Designing a minibinder against a polymerase nucleotidyl transferase domain

The target was a polymerase nucleotidyl transferase domain-containing protein from the Microgenomates group.

Target sequence: MTKATLEKEIQSITSQIVKKYKPTKVILFGSAARGEFDPEKSDLDFFVVKNDKRKKFKRMQTLYQLVQKNLPADFIVYTPKEVAERSKLGDPFILSILREGKILYGR

Starting binder sequence: MSAAARRRRRRRRFRALKKYLRDLIEELREQGIVVTEDELRELEEMLEFLLKNGVSLRTAVRKLRDYKEDIEAARQ

The two are predicted to dock like this:
């Protein structure tokens, strides 16, 4: 698989999230963000920030239903408040995403 | 990937997630938290959803752990 093909898929997924779900931020993380993506072993990992008052599981289900994809992809959706709370608590998972993730949309 | 390989991968993921779910429930029990029938049903629904959608094991574990944290918060 070429880098151009991978980049096109990432942009396609990001565009669909932005258009259909209207988040405040989309961050690519995990192996794809590190340049180590292998579709047979891992997923494209998207961290999405939106002030969505529903439970986290419902937010994730919504994205799985809205997004059409040609490569395996996972979605994690936090509200801005949840991001702030987990950051203050020093959650290494959230801090890793914010520090090392590739911002695809928003600031 | 062949059909047989996909079935073996799904079975491995199922076993890993079921084990993790049992460990999670035991962690809560050790804290004095008993998972309600409604919470257990939601956890099982989540596990089925994750398997159906082929979510990576790492991400699935994170989602289950997020739910555990929600349970802990609800008990306060």

All structures here were computed models of the target with its binder, and the outcomes drawn from them were predictions, not measurements.

1. The first step combined E42M in the binder's second helix with R58M in its third. E42 had formed a salt bridge with target K55, and R58 another with target D45. The pair was predicted to destabilize the complex greatly, and the starting design remained the current lead. The variant could not be placed reliably on the target. Methionine is uncharged, so losing either bridge could have been responsible.

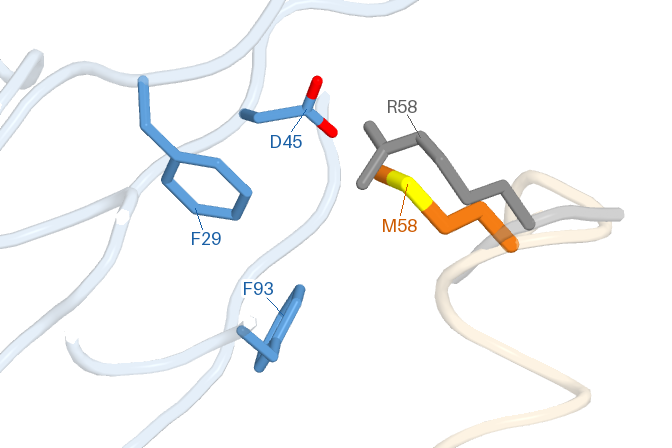
R58M beside target F29, D45 and F93, with the old side chain gray, the new one orange and target residues blue, as in every close-up. These views use one predicted model apiece and draw its polar contacts as dashes; some don't hold up in repeat predictions, and the text doesn't count them.

2. E42Q removed the charge facing target K55, while L50I altered a second-helix leucine resting against target M60. The complex was predicted to be destabilized. Q42 only grazed target F57, I50 had no lasting contact, and hydrogen bonds from binder S56 to target D43 and from binder K63 to the target F75 backbone disappeared. Isoleucine branches close to the backbone and may have fitted poorly, though the missing charge could also have mattered.

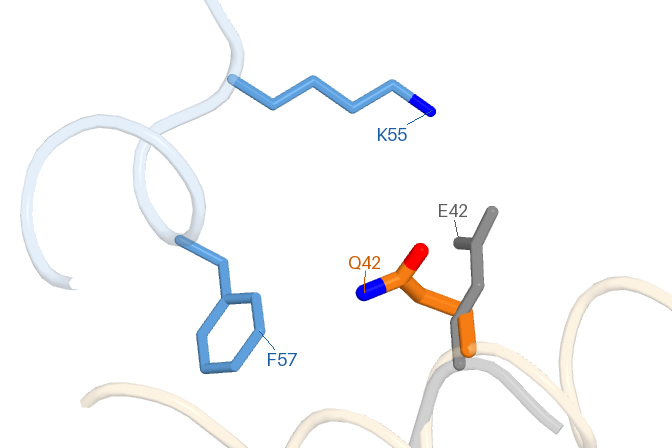
E42Q with target K55 and F57.

3. G54F changed a binder loop glycine that brushed target D43, and R58H replaced the partner of target D45. A large destabilization was predicted, with no dependable binding geometry. Histidine is shorter than arginine and mostly neutral, and phenylalanine tolerates tight turns less well than glycine, so both replacements were plausible causes.

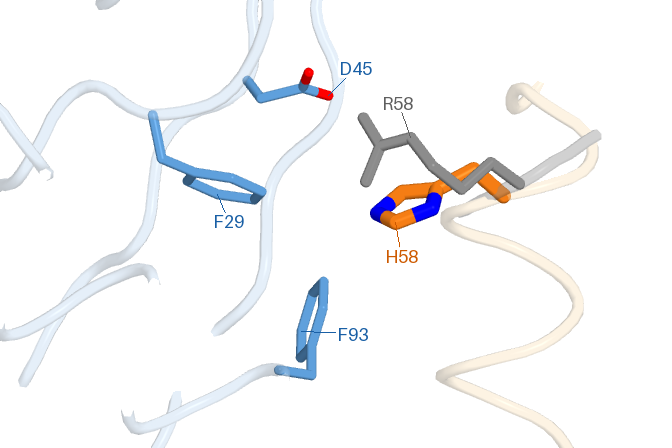
R58H with target F29, D45 and F93.

4. Binder M46, in the second helix, lay against target F57, and binder D70, in the third, formed a salt bridge with target K56. Replacing them through M46F and D70N was predicted to destabilize the complex severely. The binder's position became uncertain. A rigid ring may have fitted less easily than flexible methionine, and asparagine could not pair charges, but the two effects were inseparable.

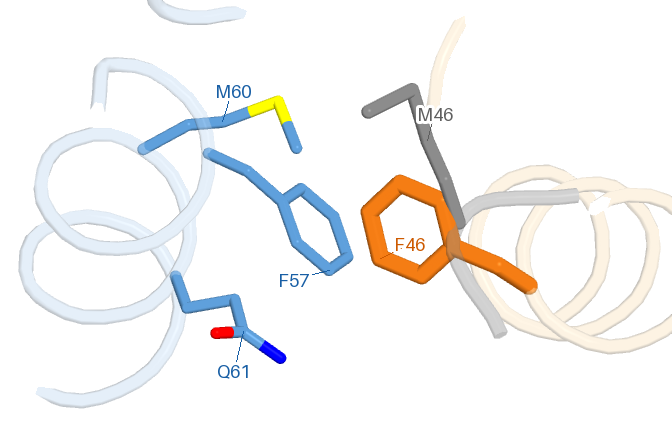
M46F with target F57, M60 and Q61, the variant overlaid on the earlier design's pose.

5. This step made L50E, R58G and R62Y. Binder L50 had touched target M60, R58 had paired with target D45, and R62, also in the third helix, had leaned on target F93. Together they were predicted to destabilize the complex. No trustworthy arrangement emerged. A charge beside nonpolar M60 and a flexible glycine in a helix were both possible liabilities, leaving the tyrosine's effect unknown.

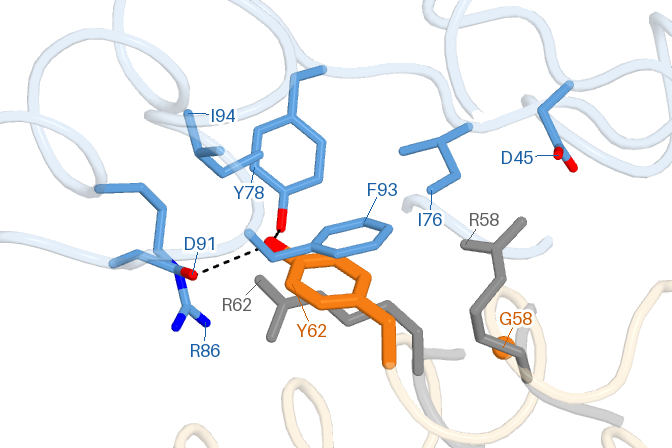
R62Y and R58G with target D45, I76, Y78, R86, D91, F93 and I94.

6. E45H changed a second-helix glutamate that skimmed target F57, and R58L put leucine in place of the bridge to target D45. The prediction was a destabilized complex, again without a reliable placement. Every variant lacking binder R58 had so far fared poorly, which suggested a role for it, although each had carried other replacements too.

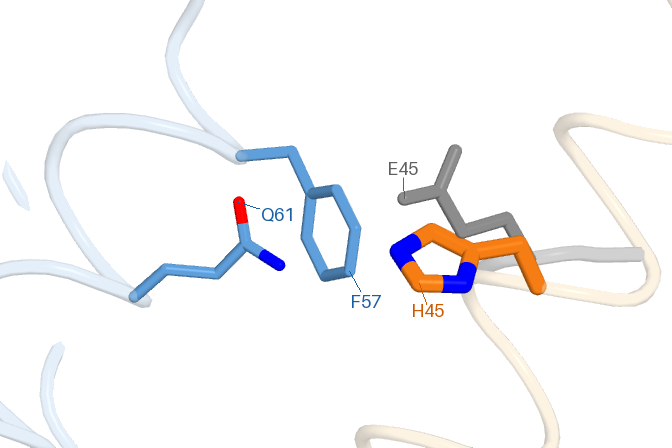
E45H with target F57 and Q61.

7. R9, in the binder's first helix, donated a hydrogen bond to the backbone of target E40, while binder E45 lightly touched target F57. R9L with E45G was predicted to destabilize the complex. Neither new residue kept a contact, and binder S56 lost its side-chain bond to target D43. New contacts from binder L50, T59 and K63 to target F57, D74 and I76, respectively, did not compensate. Glycine may have loosened the second helix.

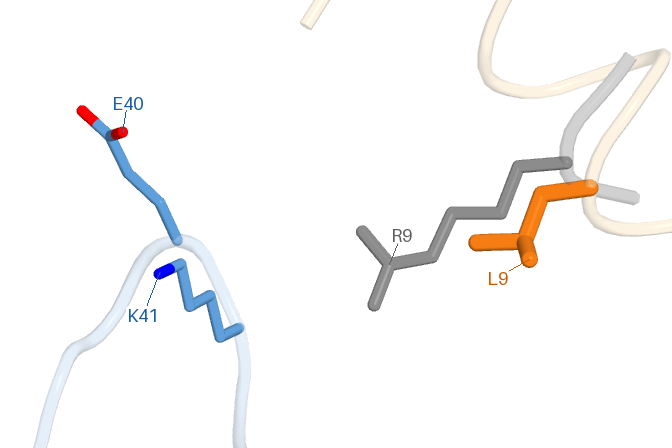
R9L with target E40 and K41.

8. R58E, made alone, reversed the binder charge facing target D45. It was predicted to destabilize the complex. E58 merely brushed target K41, binder L50 left target M60, and the S56 side chain lost its bond to target D43. Glutamate could not pair with an aspartate and was probably repelled by this acidic patch.

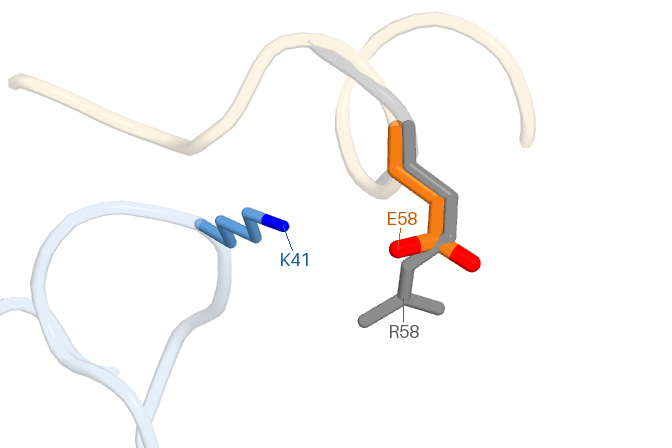
R58E with target K41, the old binder overlaid on the new pose.

9. R58F offered an aromatic ring in place of the same salt bridge to target D45. Destabilization was the predicted result. F58 did settle against target F93, but hydrogen bonds from binder S56 to target D43 and from binder K63 to target F75 were lost. Nonpolar contact alone apparently could not substitute for arginine, whose combination of reach and positive charge was missing from every replacement tried here.

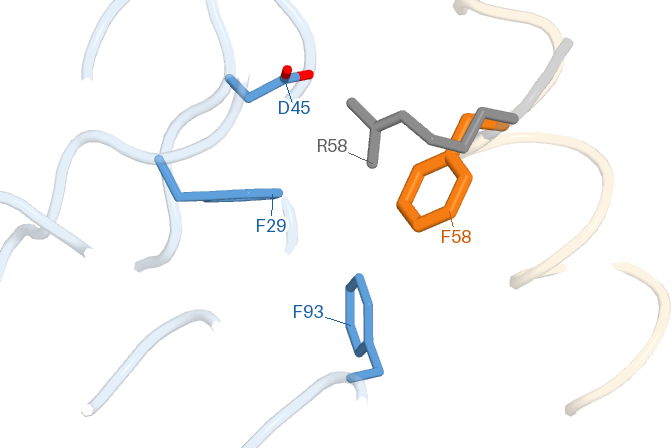
R58F with target F29, D45 and F93.

10. R9Q replaced the binder's link to the target E40 backbone, and T59V changed a third-helix threonine lying against target D74. The pair was predicted to stabilize the complex and became the current lead. Q9 made no persistent contact, but V59 touched both D74 and I76 on the target's strand. Binder V55 also reached target M60 and R58 reached target F93, although the S56 side-chain bond to D43 and the K63 bond to F75 were lost. Exchanging a hydroxyl for a methyl plausibly improved nonpolar packing, though valine was not tested alone.

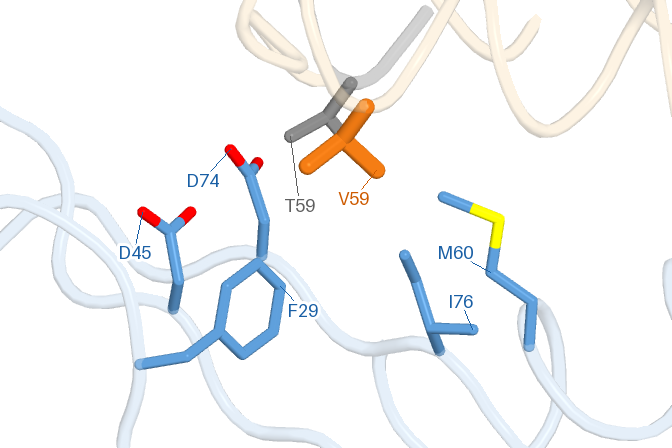
T59V with target F29, D45, M60, D74 and I76.

11. E69D and D70E swapped two acids in the binder's third helix, which had formed salt bridges with target R86 and K56, respectively. The swap was predicted to stabilize the complex, and both replacements entered the current lead. Yet D69 only grazed R86, and E70 only grazed target K55 and K56. The contacts did not explain the gain, but those bridges appeared dispensable.

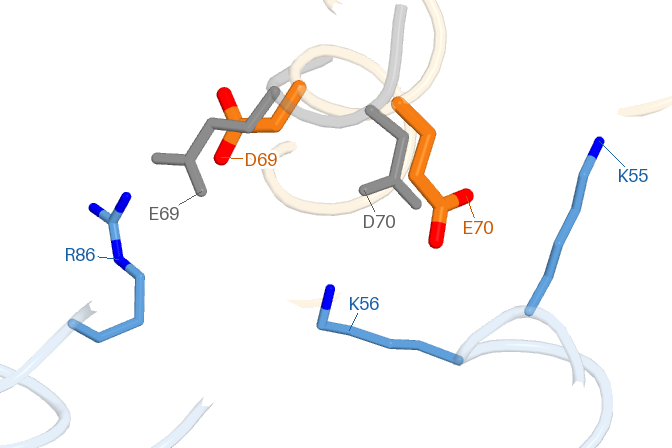
D70E and E69D with target K55, K56 and R86.

12. R13H changed a first-helix arginine that had no regular partner on the target. Predicted stability was essentially unchanged, and the current lead kept R13. Histidine found no partner either, so the position probably contributed little in this design.

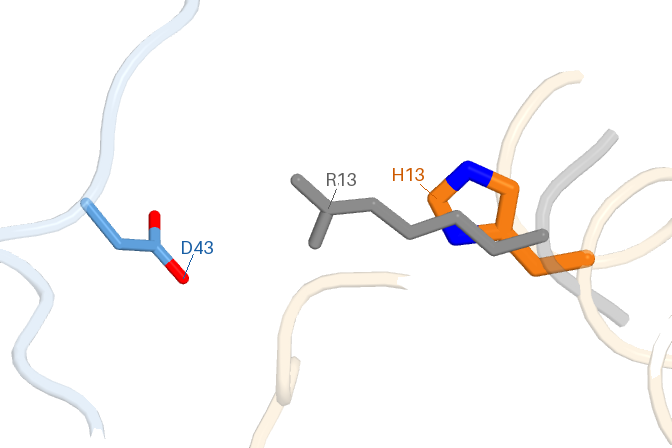
R13H with target D43.

13. K63R kept the positive charge of a third-helix residue lying against target M60. This replacement was predicted to stabilize the complex and joined the current lead. R63 touched target F57 as well as M60, while binder F49 made contact with M60 and binder R62 with target I76. Arginine's flat end can lie against nonpolar groups, but the gain may also have come from its neighbors settling differently.

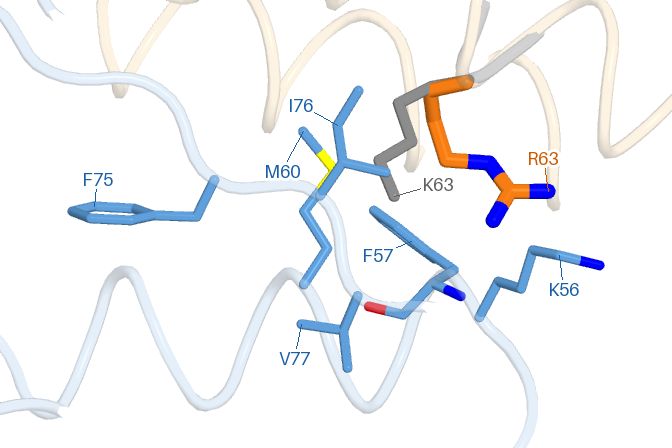
K63R with target K56, F57, M60, F75, I76 and V77.

14. F49E, S56T and E70F came together. Binder F49, in the second helix, had covered F57, M60, Q61 and Y64 on a target helix. Binder S56, in the loop, had hydrogen-bonded to target D43 and D74, and binder E70 had brushed target K56. The complex was predicted to be greatly destabilized, and no convincing pose remained. Putting a charge on the largely nonpolar patch under F49 seemed the likeliest cause, though it was not isolated.

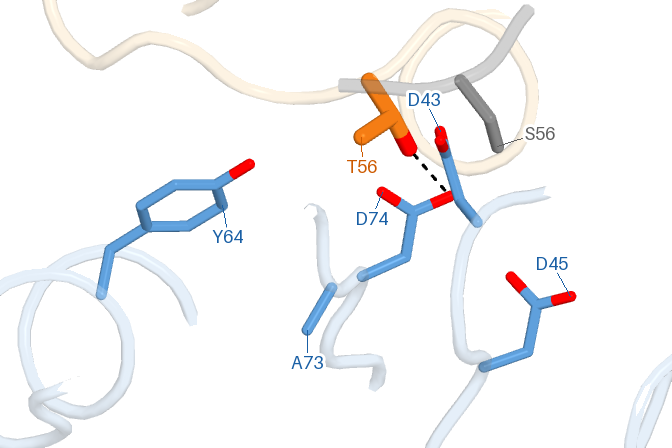
S56T with target D43, D45, Y64, A73 and D74.

15. S56T returned, now with M1L at the binder's N-terminus. M1 had lightly touched target E40, and the S56 backbone had bonded to both target D43 and D74. These replacements were predicted to destabilize the complex. L1 had no stable contact, and T56 kept its bonds to D74 but lost the backbone bond to D43. Since M1 had been peripheral, threonine's extra methyl crowding the loop was the more probable explanation.

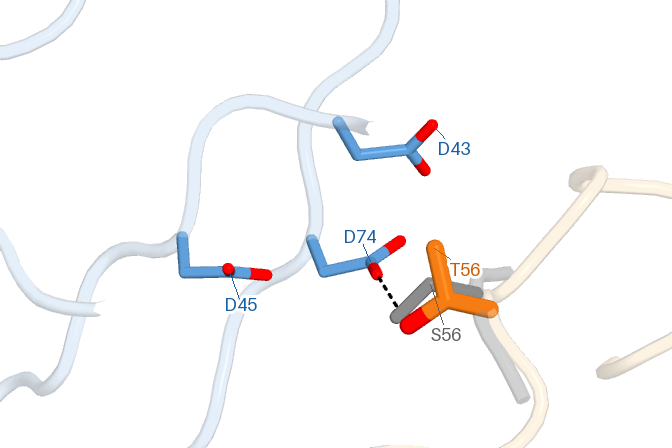
S56T with target D43, D45 and D74.

16. E45Q neutralized a binder glutamate skimming target F57 and Q61, and R63S shortened the residue lying across target F57 and M60. The pair was predicted to leave stability about the same and was not carried forward. Q45 drifted out of contact and S63 touched only M60, but binder E70 gained contact with target K55 and a hydrogen bond to the K56 backbone. These gains may have offset the losses, and a long side chain at 63 seemed not to be essential.

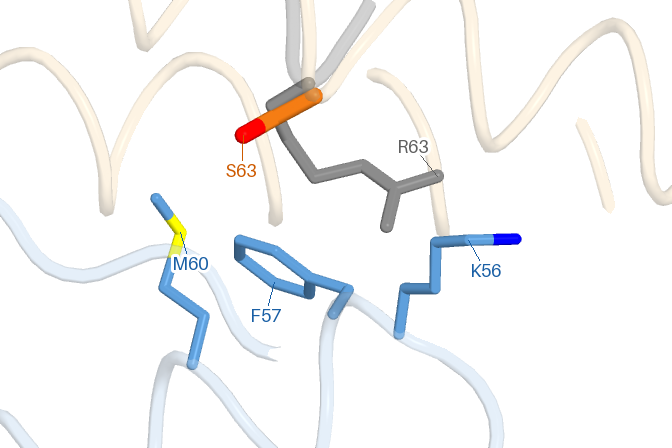
R63S with target K56, F57 and M60.

17. This step combined L50D, G54Q and S56V. Binder L50 had rested on target M60, G54 had brushed target D43 and D74, and S56 had hydrogen-bonded to both aspartates. Severe destabilization was predicted, with the binder's placement unresolved. Each replacement offered a possible reason: a charge beside M60, less backbone freedom at 54, and another branched side chain at 56.

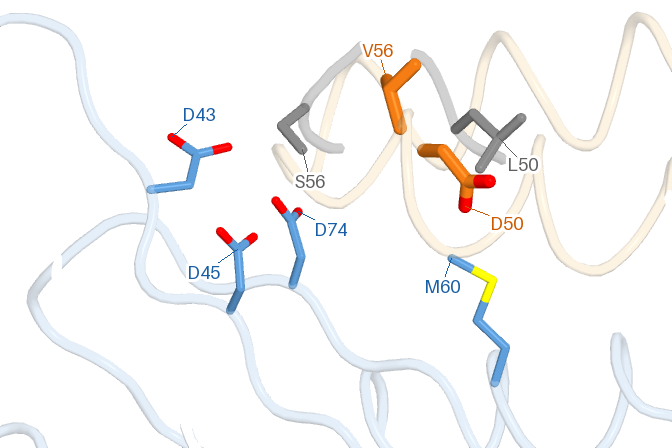
S56V and L50D with target D43, D45, M60 and D74, the variant overlaid on the earlier design's pose.

18. N53I changed the residue ending the binder's second helix, which lay against target Y64. On its own it was predicted to destabilize the complex greatly. I53 still touched Y64, and binder V55 gained target D74, but binder F49, S56 and R58 lost their packing with target M60, D43 and F93, respectively. Asparagine often suits the turn out of a helix, so isoleucine may have distorted the loop and shifted neighboring contacts.

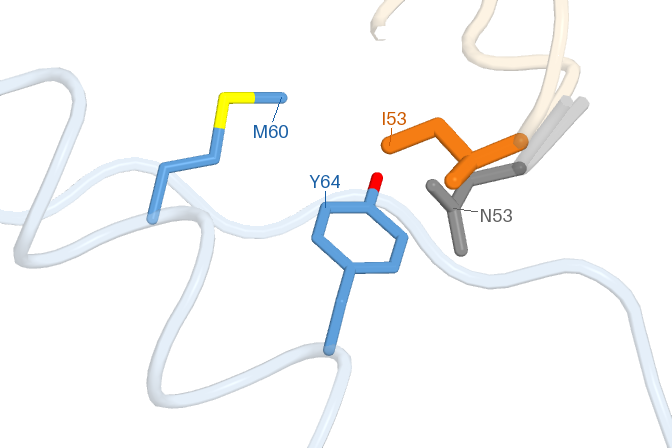
N53I with target M60 and Y64.

19. D38E, L50F and S56G were made together. Binder D38, in the second helix, had no regular target contact, L50 touched target M60, and S56 bonded to target D43 and D74. The combination was predicted to stabilize the complex and became the current lead. E38 stayed clear of the target, F50 lay on M60, and G56 kept both backbone hydrogen bonds, while binder R6 gained contact with target P72. Glycine may have eased the loop's fit and phenylalanine may have covered M60 better, but neither could be credited separately.

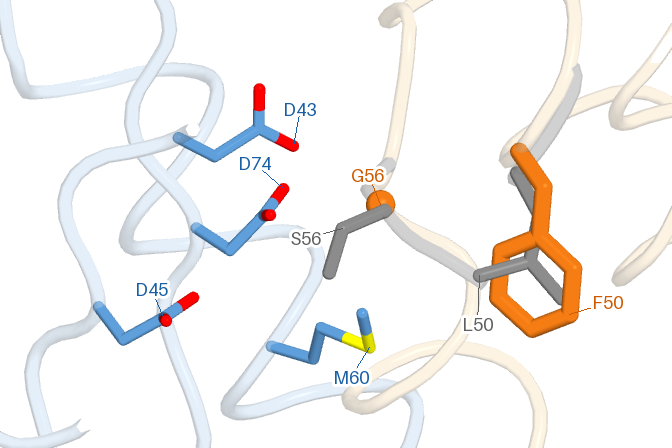
S56G and L50F with target D43, D45, M60 and D74.

The design from step 19 was the best overall. It carried R9Q, D38E, L50F, S56G, T59V, K63R, E69D and D70E, and was predicted to form a far more stable complex than the starting binder, with a confidently modeled interface.

Final binder sequence: MSAAARRRQRRRRFRALKKYLRDLIEELREQGIVVTEEELRELEEMLEFFLKNGVGLRVAVRRLRDYKDEIEAARQ

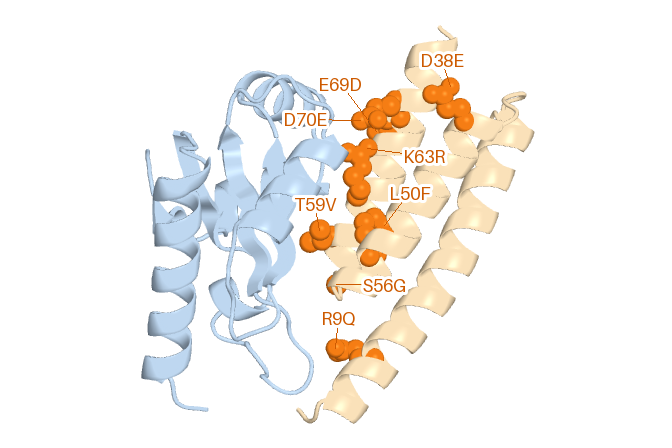
The whole final complex, with the target pale blue, the binder pale orange and side chains that differ from the start shown as orange spheres.

The predictions favored nonpolar coverage of the target helix bearing F57, M60 and Y64. Binder M46, F49, F50 and V55 supplied it, with R63 alongside and valine at 59 against the neighboring strand at target D74. Variants with acids at 49 or 50 fared poorly, though always with other replacements present.

At target D43 and D74, the models favored backbone hydrogen bonds from a compact binder loop, with asparagine at 53, glycine at 54 and a small residue at 56. Isoleucine at 53 was strongly disfavored, and designs with branched residues at 56 or larger ones at 54 also did badly.

Arginine was preferred at binder position 58 over everything tried, although in the final model it lay against target F29 and near the like charge of R34, without its original bridge to D45. Beside it, binder R62 touched target I76 and F93, paired with D91 despite nearby R86, and hydrogen-bonded to Y78, as did binder D66. The original hydrogen bond from binder position 9 and the salt bridges from 69 and 70 appeared expendable. Overall, the predictions favored keeping the nonpolar patch, the small loop residues and the long arginines at 58 and 62.